# Designing a minibinder against a cAMP-binding domain

An arginine stands on one of the target's strands, a positive charge beside a stretch of hydrophobic side chains. The target is a cAMP-binding domain from Belliella pelovolcani, of the kind found in CRP and in the regulatory subunits of cAMP-dependent protein kinases. The binder is a 70-residue helical miniprotein. All structures and binding outcomes here are predicted from models of the complex, not measured.

Target sequence: MKEDYDSILTISFDAYLELFKYLSIRRYKKNEIIKDNSQIEVASRYISKGIIALYDLSLKVPACRRIYSKSETVCDMESYLTESITSSKIVAYTNCIVCELPKENEFKVIDNIPEFAKLALRINHRNATNEFRWRRLAWKNKENAYLELMQLCPDFSSIKVKDICTIIDLPERSIYRLRQKLRSN

Starting binder: MATEAEKEKLVEEFRRLFEEYEDDDDKLMEEARRLKRENGEEKLAEVYRELLERGDINLAIIVFLVIVEE

The predicted pose of the binder on its target:
């Protein structure tokens, strides 16, 4: 399931044209680091094409916490808001094309394109809801978490098993057992 | 300046490229650049505006990227 800006709130064509003046369109290759854990986050990114993953490096083995599909916005929000380094690393999961809004342009967009203030509010509410649902996966019943991940992520079939393991907090062997159980009647 | 039929044809071609080259953005851009060469920047700008009007933001970004290259 995907939503775009028009499904949340309609804004004028002229507002979209003006918005694009503040954006940078970037291409990233598969496995390219978009934001390293040694960096402060300085942009938010709308995914036009491809898949992006966020990893938590606070543990010895990197843990995938989130998979972002096209039409989603990706940002290390803690680093962005606090202007500090976090353990989060953002990596292109596939080749991808993104629209970046540098933090320095955020206030300019809000001030110069008033229609976007309402859109940004609606997008932030949707994003917050999605972030809570993703975060809760690790402490739900594991069968329910797996099923909910399938609904949450349009690109579920593209997620490596090792990353599913860390998203829902379940060992790899247990993933195969769960898949077997779900296939049987 | 493009007729409505020409514009719709180009929109359909860009959509097909976007869907066909899901895993190969280098090929996507190569084919999009071909469409730019065949039709000219004015027609692509019209397609870009049409895609924004329809709310097809993901495809509009691709067309815009091709326009602003070089």
């Amino acid at each position: 399931m995907k939503e775009d800006y028009d499904s949340i709130l309609t804004i004028s064509f002229d507002a979209y044209l003006e918005l694009f003046k503040y954006l940078s369109i970037r291409r990233y290759k598969k496995n390219e680091i978009i934001k390293d854990n040694s960096q402060i986050e300085v942009a938010s990114r709308y995914i036009s094409k491809g898949i992006i993953a966020l990893y938590d490096l606070s543990l010895k083995v990197p843990a995938c916490r989130r998979i972002y599909s096209k039409s989603e916005t990706v940002c290390d929000m803690e680093s962005y808001l606090t202007e500090s380094i976090t353990s989060s690393k953002i990596v292109a999961y596939t080749n991808c094309i993104v629209c970046e809004l540098p933090k320095e342009n955020e206030f300019k967009v809000i001030d110069n394109i008033p229609e976007f203030a309402k859109l940004a509010l609606r997008i932030n509410h949707r994003n917050a809801t999605n972030e809570f649902r993703w975060r809760r996966l690790a402490w739900k019943n594991k069968e329910n978490a797996y099923l909910e991940l399938m609904q949450l992520c349009p690109d579920f079939s593209s997620i490596k098993v090792k990353d599913i393991c860390t998203i829902i907090d379940l060992p790899e062997r247990s993933i195969y057992r769960l898949r077997q159980k779900l296939r049987s009647n | 300046m493009a007729t409505e039929a020409e514009k719709e044809k180009l929109v359909e071609e860009f959509r097909r490229l976007f869907e066909e080259y899901e895993d190969d953005d280098d090929k996507l851009m190569e084919e999009a650049r071909r469409l730019k060469r065949e039709n000219g920047e004015e027609k692509l700008a019209e397609v870009y505006r049409e895609l924004l009007e329809r709310g097809d933001i993901n495809l509009a970004i691709i067309v815009f990227l091709v326009i602003v290259e070089e």

That arginine is the target's Arg27, and it faces binder helix 2. The end of binder helix 1 and the following loop meet the target's Lys49. Helix 3 lies against the target's helical residues Phe13, Tyr16, Leu17 and Phe20, while helix 4 crosses its strands. Each candidate is made from the best design so far and compared with it.

## Binder helices 3 and 4

Problem. Could you tell me whether leucine in place of Ile61, with histidine in place of Ile62, improves predicted affinity?

Solution. No, predicted affinity drops sharply, and the starting design stays. In helix 4, Ile61 nestles among the target's Phe20, Ile25, Tyr46, Ser48 and Cys99, and Ile62 rests on its Ile97. The candidate has no reliable bound arrangement. Altered shape at 61 or added polarity at 62 could each spoil this largely hydrophobic fit.

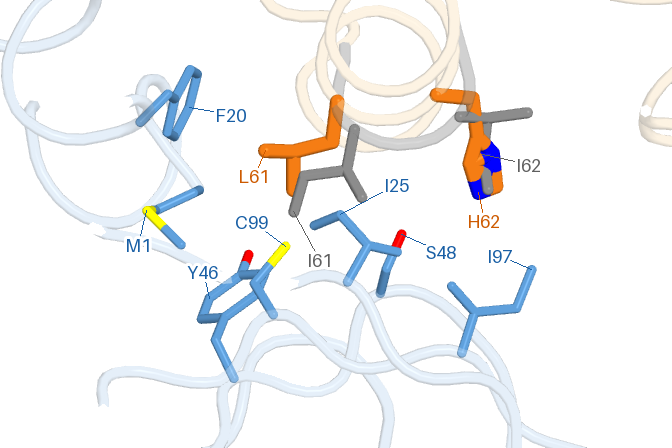
Leucine in place of Ile61 and histidine in place of Ile62 near the target's Phe20, Ile25, Tyr46 and Ile97, with old side chains gray, new ones orange and target residues blue. Throughout, dashed lines are the polar contacts of just the one model drawn; the text goes by what most predictions agree on, which may be fewer bonds.

Problem. Classify tryptophan in place of Tyr48 as affinity-enhancing, affinity-reducing or neutral in the model.

Solution. Affinity-enhancing, by prediction, so it is carried forward. From helix 3, tyrosine reaches the target's Leu17, whereas tryptophan reaches Phe20 as well. The broader ring probably covers this hydrophobic patch more fully. The binder's Phe64 also gains contact with the target's Phe20, and its Met29 with Arg27.

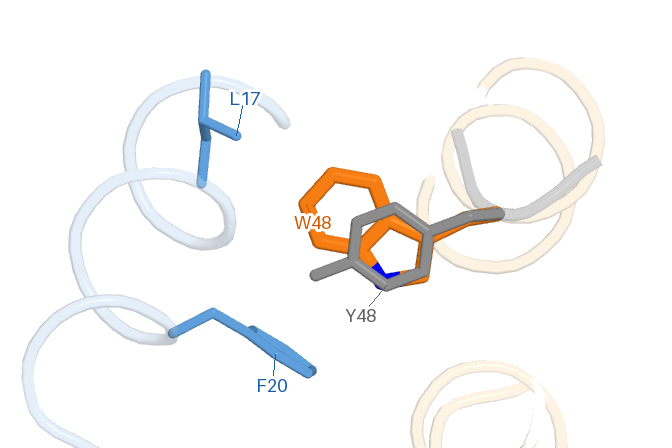
Tryptophan in place of Tyr48, with the target's Leu17 and Phe20.

## The binder's loops and neighbouring helices

Problem. Tighter or looser binding with threonine in place of Asp25 and glutamate in place of Gly55?

Solution. Tighter, the model predicts, and both are kept. In helix 2, threonine gives up aspartate's salt bridge to the target's Arg27 and hydrogen bond to Asn95, but still lies against Asn95 and Ile97. Glu55, in the loop after helix 3, only grazes the target. The binder's Asp23 gains a backbone hydrogen bond to the target's Asn95. An uncharged residue may sit better beside Ile97, though neither mutation can take sole credit.

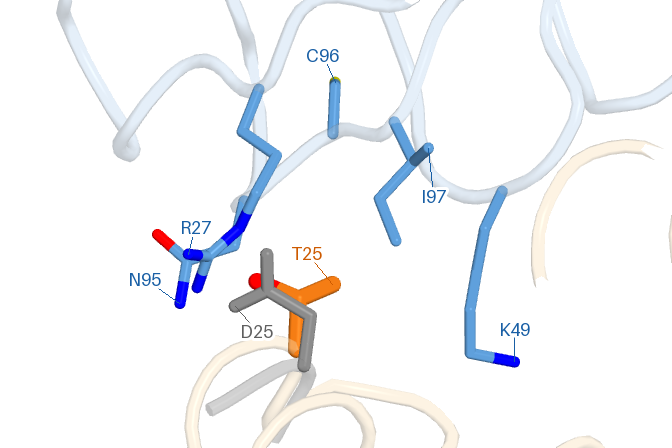
Threonine in place of Asp25, with the target's Arg27, Asn95 and Ile97.

Problem. Characterise the effect of tyrosine in place of Phe18 together with aspartate in place of Glu22.

Solution. Favourable: predicted binding improves, and both are retained. In helix 1, tyrosine preserves phenylalanine's contacts with the target's Lys49 and adds a hydrogen bond to the backbone of Ser48. In the loop, the shorter Asp22 no longer has Glu22's close approach to the target's like-charged Asp155. Either change could help.

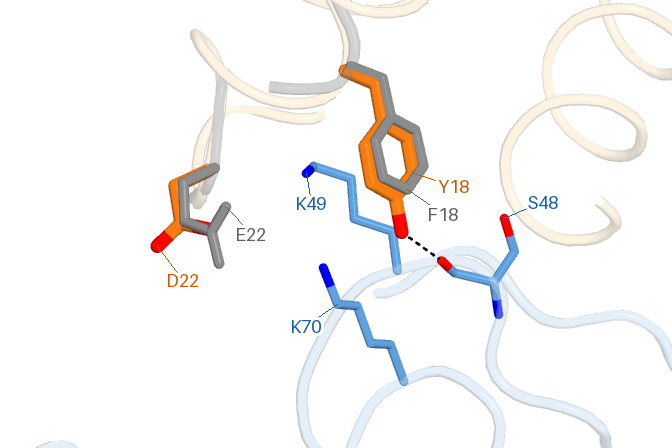
Tyrosine in place of Phe18 and aspartate in place of Glu22, with the target's Ser48, Lys49 and Lys70.

Problem. Does histidine in place of Asp23, with glutamate in place of Ile62, improve predicted affinity?

Solution. No, predicted affinity falls steeply, and neither is kept. Asp23 hydrogen-bonds to the target's Asn95 from the loop, and Ile62 covers the target's Ile97. The model cannot place this candidate with confidence. Burying a charge against Ile97 is a plausible cost, although losing Asp23 may matter too.

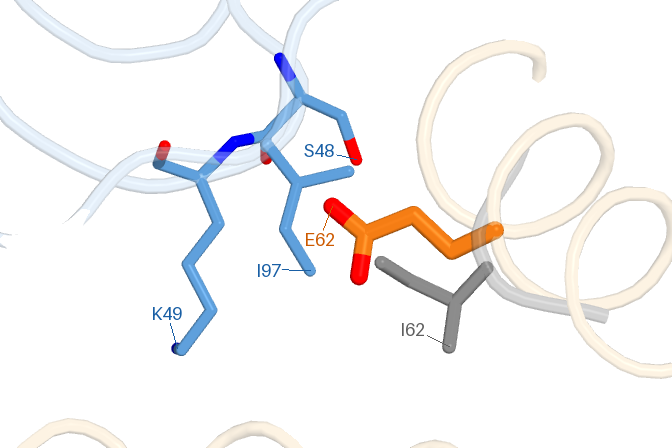
Glutamate in place of Ile62, laid onto the earlier design's pose, with the target's Ser48, Lys49 and Ile97.

Problem. Is glycine in place of Tyr18, with aspartate in place of Met29, affinity-enhancing, affinity-reducing or neutral?

Solution. Strongly affinity-reducing in the prediction, so both are dropped. Glycine keeps the backbone hydrogen bond to the target's Lys49 but has no ring to lie against it and no hydroxyl for Ser48. In helix 2, Asp29 forms a salt bridge with the target's Arg27, which Met29 simply leaned on, while the binder's Asp26 loses its own. The new charge pairing apparently cannot offset these losses.

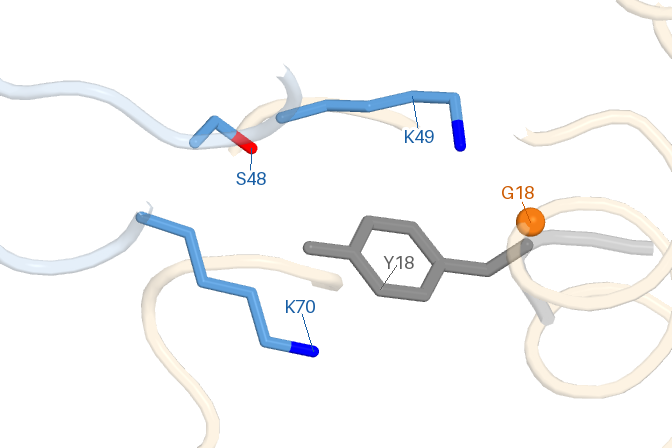
Glycine in place of Tyr18, with the target's Ser48, Lys49 and Lys70.

## Along the target's strands

Problem. Tighter or looser binding with threonine in place of Leu28 and methionine in place of Phe64?

Solution. Neither, really: predicted binding is about the same, and the best design so far stands. In helix 2, Thr28 loses leucine's contact with the target's Lys49. In helix 4, Met64 touches the target's Ile25 where phenylalanine touched Phe20. The binder's Tyr21 settles against the target's Lys49, Asn95 and Ile97, perhaps compensating.

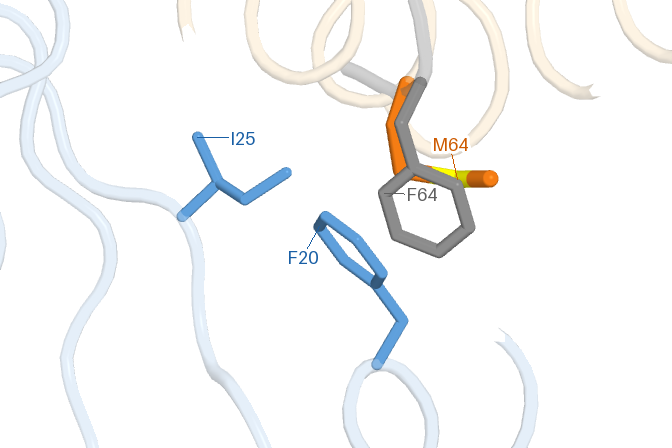
Methionine in place of Phe64, with the target's Phe20 and Ile25.

Problem. Characterise the effect of histidine in place of both Thr25 and Asn58.

Solution. Very unfavourable: predicted binding suffers, and the candidate is set aside. Thr25 fits against the target's Asn95 and Ile97, while Asn58, in helix 4, hydrogen-bonds to its Tyr46 and Ser71. No dependable complex emerges with the histidines. Their rings may be too bulky at either site.

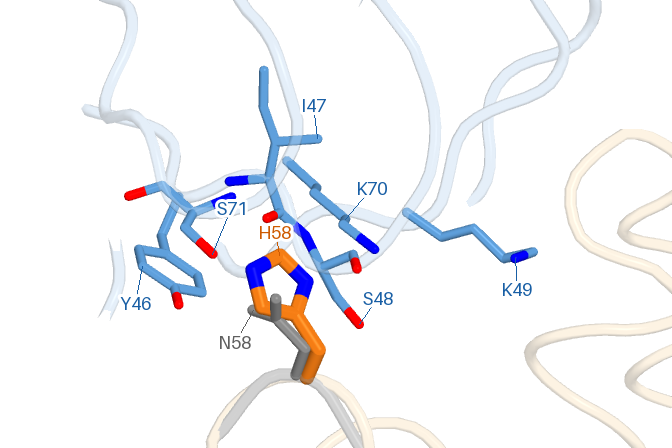
Histidine in place of Asn58, laid onto the earlier design's pose, with the target's Tyr46, Ser48 and Ser71.

Problem. Can you tell me whether tyrosine in place of Thr25, with valine in place of Arg49, improves predicted affinity?

Solution. No, predicted affinity is far lower, and both are discarded. The binder's Arg49 lies on the target's Phe13 from helix 3, and valine has much less reach. Tyrosine again puts a ring in threonine's spot beside the target's Asn95 and Ile97. Crowding there is plausible, but the modelled placement is too uncertain to show it.

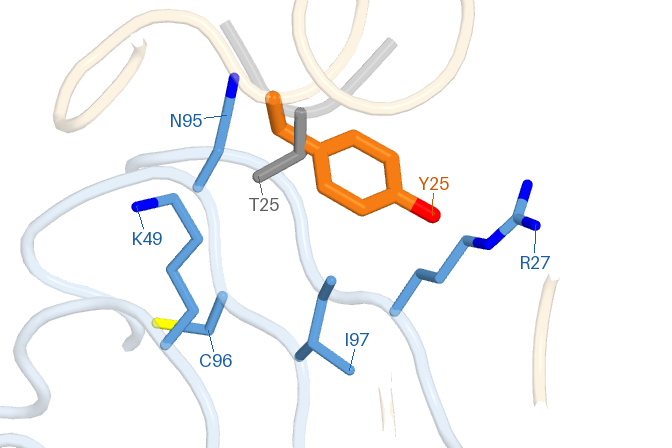
Tyrosine in place of Thr25, with the target's Arg27, Asn95 and Ile97.

Problem. Classify methionine in place of Tyr18, with isoleucine in place of Leu65, as enhancing, reducing or neutral for affinity.

Solution. Strongly affinity-reducing, as computed, so neither is adopted. Methionine still meets the target's Lys49 but lacks tyrosine's hydrogen bond to Ser48. In helix 4, Ile65 keeps leucine's contact with the target's Ile25 and loses that with Arg27. These modest changes do not fully explain so large a fall.

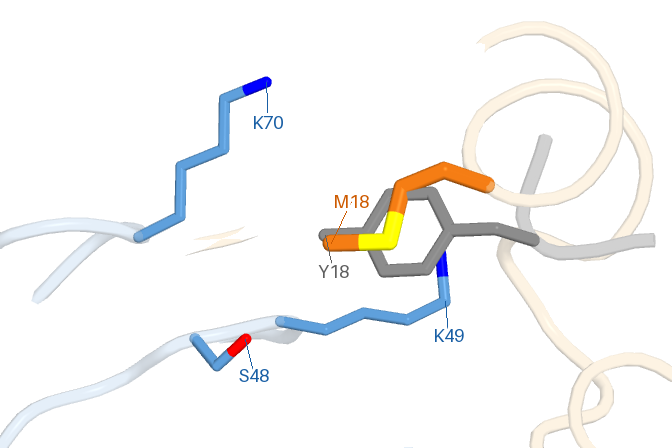
Methionine in place of Tyr18, with the target's Ser48, Lys49 and Lys70.

Problem. Tighter or looser binding with phenylalanine in place of Tyr18 and leucine in place of Trp48?

Solution. Looser, the model predicts, and the best design so far is unchanged. Phenylalanine cannot hydrogen-bond to the target's Ser48. Leucine gives up tryptophan's contacts with the target's Leu17 and Phe20, merely brushing Phe13, and the binder's Ile61 loses Phe20 too. Both mutations plausibly contribute.

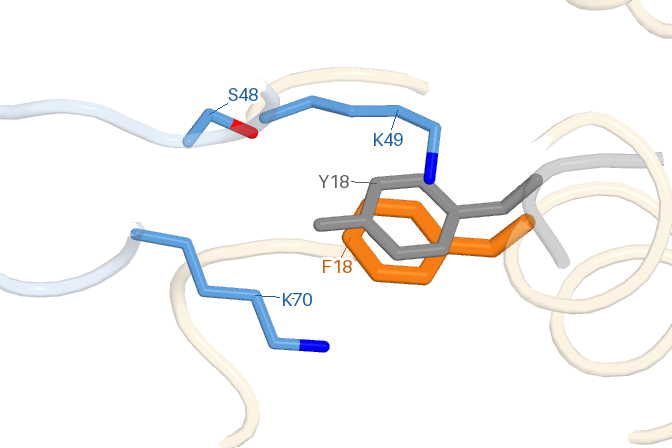
Phenylalanine in place of Tyr18, with the target's Ser48, Lys49 and Lys70.

Problem. Characterise the effect of glycine in place of Asn58 together with alanine in place of Leu65.

Solution. Neutral: predicted binding is essentially unaltered, and the mutations are not carried forward. Glycine loses asparagine's hydrogen bonds to the target's Tyr46 and Ser71 but keeps the backbone bond to Ser48. Alanine still touches the target's Ile25, though not Arg27. Both larger side chains thus seem dispensable, perhaps because the binder's Tyr18 and Met29 pick up the target's Lys70 and Ile97, respectively.

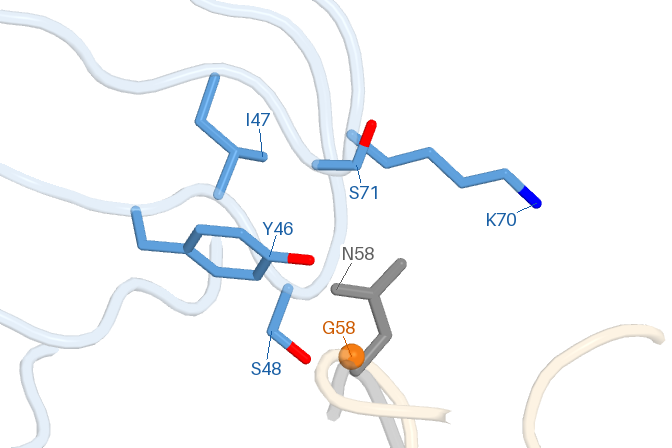
Glycine in place of Asn58, with the target's Tyr46, Ser48 and Ser71.

Problem. Does alanine in place of Thr25, with glycine in place of Glu55, improve predicted affinity?

Solution. No, predicted affinity drops a long way, and both are rejected. Alanine still meets the target's Asn95 and Ile97 and adds Cys96, but the binder's Asp23 loses its hydrogen bonds to Asn95. Glycine gives up the contacts that Glu55 by now makes with the target's Thr10 and Tyr16. Either loss could be responsible.

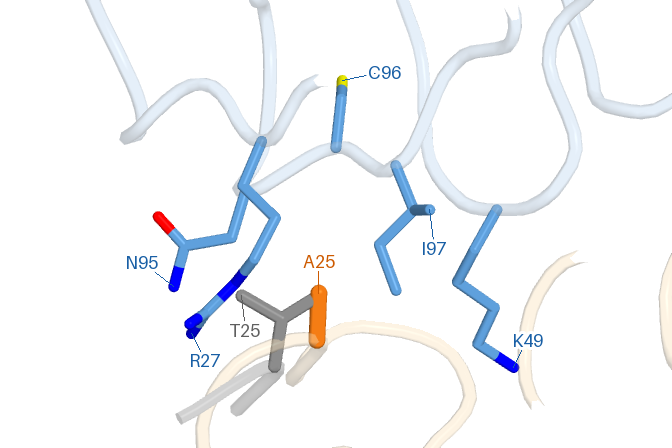
Alanine in place of Thr25, with the target's Arg27, Asn95 and Ile97.

## Around the target's Phe13, Arg27 and Ser48

Problem. Is glutamate in place of Arg49, with arginine in place of Glu53, affinity-enhancing, affinity-reducing or neutral?

Solution. Affinity-enhancing, by prediction, and the pair joins the best design so far. Both helix 3 positions rest on the target's Phe13 before and after the charge swap. The binder's Glu55 no longer lies close to the target's Asp6, which may relieve repulsion, but the direct contacts offer no clear explanation.

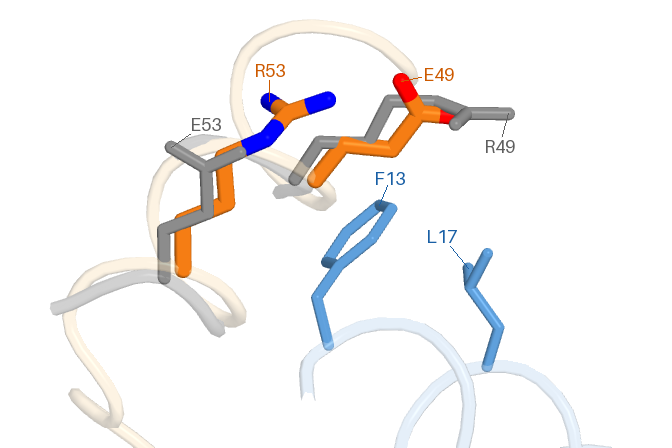
Glutamate in place of Arg49 and arginine in place of Glu53, with the target's Phe13 and Leu17.

Problem. Tighter or looser binding with phenylalanine in place of Met29 and arginine in place of Leu65?

Solution. Much looser in the model, so neither is kept. Met29 and Leu65 both lean on the target's Arg27, and Leu65 also on Ile25. Neither replacement holds a lasting contact, and the binder's Asp22 loses a salt bridge to the target's Lys49. The added bulk or positive charge may push the binder away from Arg27.

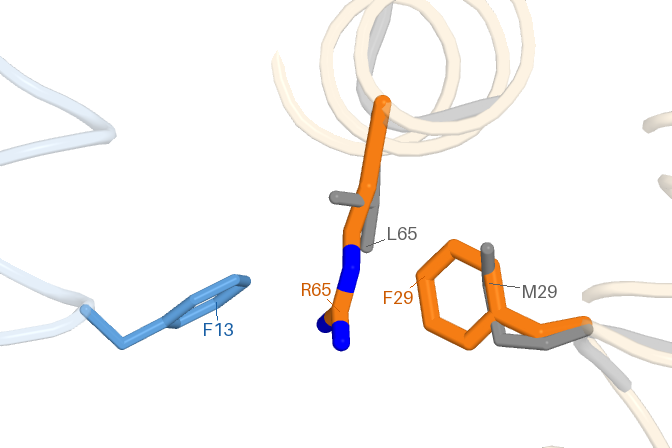
Phenylalanine in place of Met29 and arginine in place of Leu65, with the old binder laid onto the new pose and the target's Phe13 drawn.

Problem. Characterise the effect of arginine in place of Leu65 alone.

Solution. Very unfavourable: predicted binding suffers, no convincing complex forms, and leucine stays. This mutation is therefore damaging without any change at 29. Since alanine was tolerated here alongside Gly58, the likely trouble is less the loss of leucine than a long, positive side chain beside the target's hydrophobic Ile25 and positive Arg27.

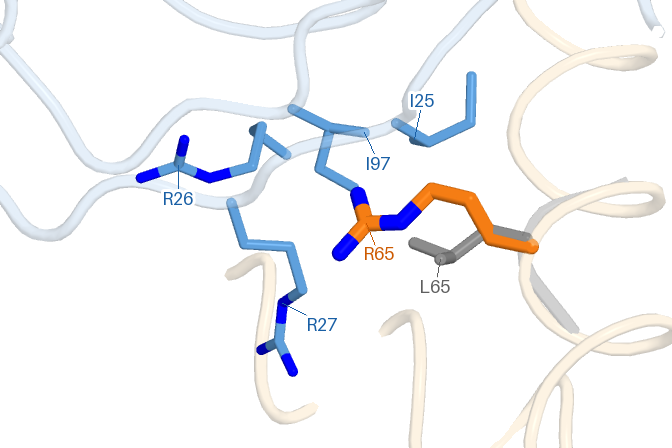
Arginine in place of Leu65, laid onto the earlier design's pose, with the target's Ile25, Arg26, Arg27 and Ile97.

Problem. Could you tell me whether phenylalanine in place of Tyr18, by itself, improves predicted affinity?

Solution. No, predicted affinity drops, and tyrosine stays. Phenylalanine keeps the contacts with the target's Lys49 and also touches Lys70, but the hydrogen bond to the Ser48 backbone disappears, as does a backbone bond from the binder's Thr25 to the target's Arg27. The side chains differ only by a hydroxyl, so its hydrogen bond probably accounts for tyrosine's advantage.

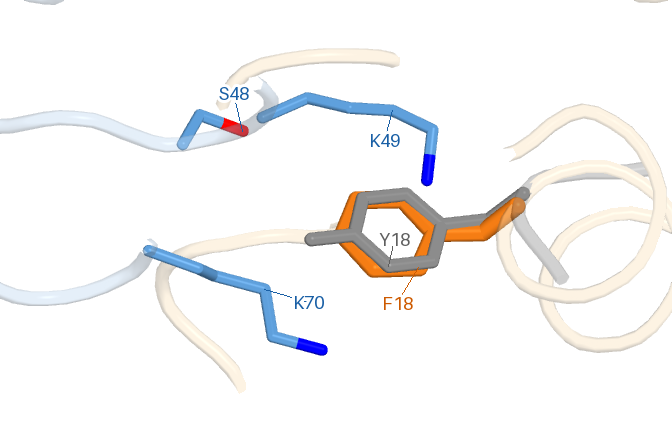
Phenylalanine in place of Tyr18, with the target's Ser48, Lys49 and Lys70.

## The whole interface

The best design overall carries Tyr18, Asp22, Thr25, Trp48, Glu49, Arg53 and Glu55. It is predicted to bind far better than the starting design, with a confidently modelled interface.

Final binder: MATEAEKEKLVEEFRRLYEEYDDDTDKLMEEARRLKRENGEEKLAEVWEELLRREDINLAIIVFLVIVEE

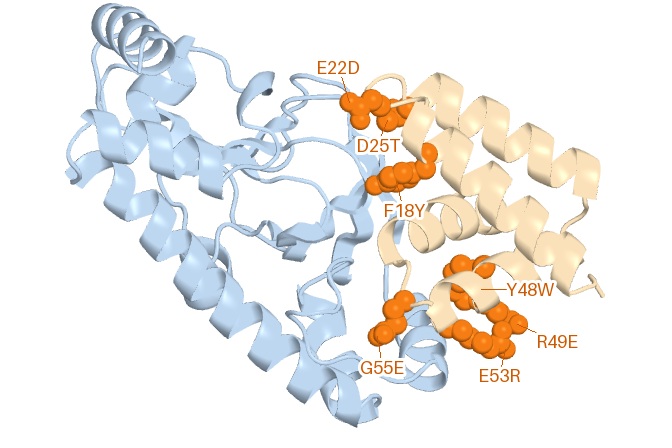
The final complex, with the target pale blue, the binder pale orange and side chains that differ from the start as orange spheres.

The predictions favour a hydrophobic centre with polar anchors around it. Binder position 48 does best with a broad aromatic ring over the target's Leu17 and Phe20, beside the unchanged Leu52. Ile61 and Ile62 cover the target's strands and are best preserved, although they were only mutated in pairs. Position 18 favours tyrosine, whose ring lies on the target's Lys49 while its hydroxyl reaches the Ser48 backbone.

At the edges, the favoured design pairs Asp22 with the target's Lys49, Asp23 with Asn95, and Asp26 with Arg27 and Lys29. It sets a compact threonine at 25, Glu55 against the target's Tyr16, and Glu49 and Arg53 over its Phe13, with the evidence for these mutations coming from paired changes. Positions 28, 58, 64 and 65 tolerate certain smaller side chains.

The predictions argue most directly against arginine at 65 and against removing the hydroxyl at 18. Less certainly, they disfavour rings at 25 and polar or charged residues at 62. An extra salt bridge is no guarantee of better predicted binding when packing and hydrogen bonds are lost along with it.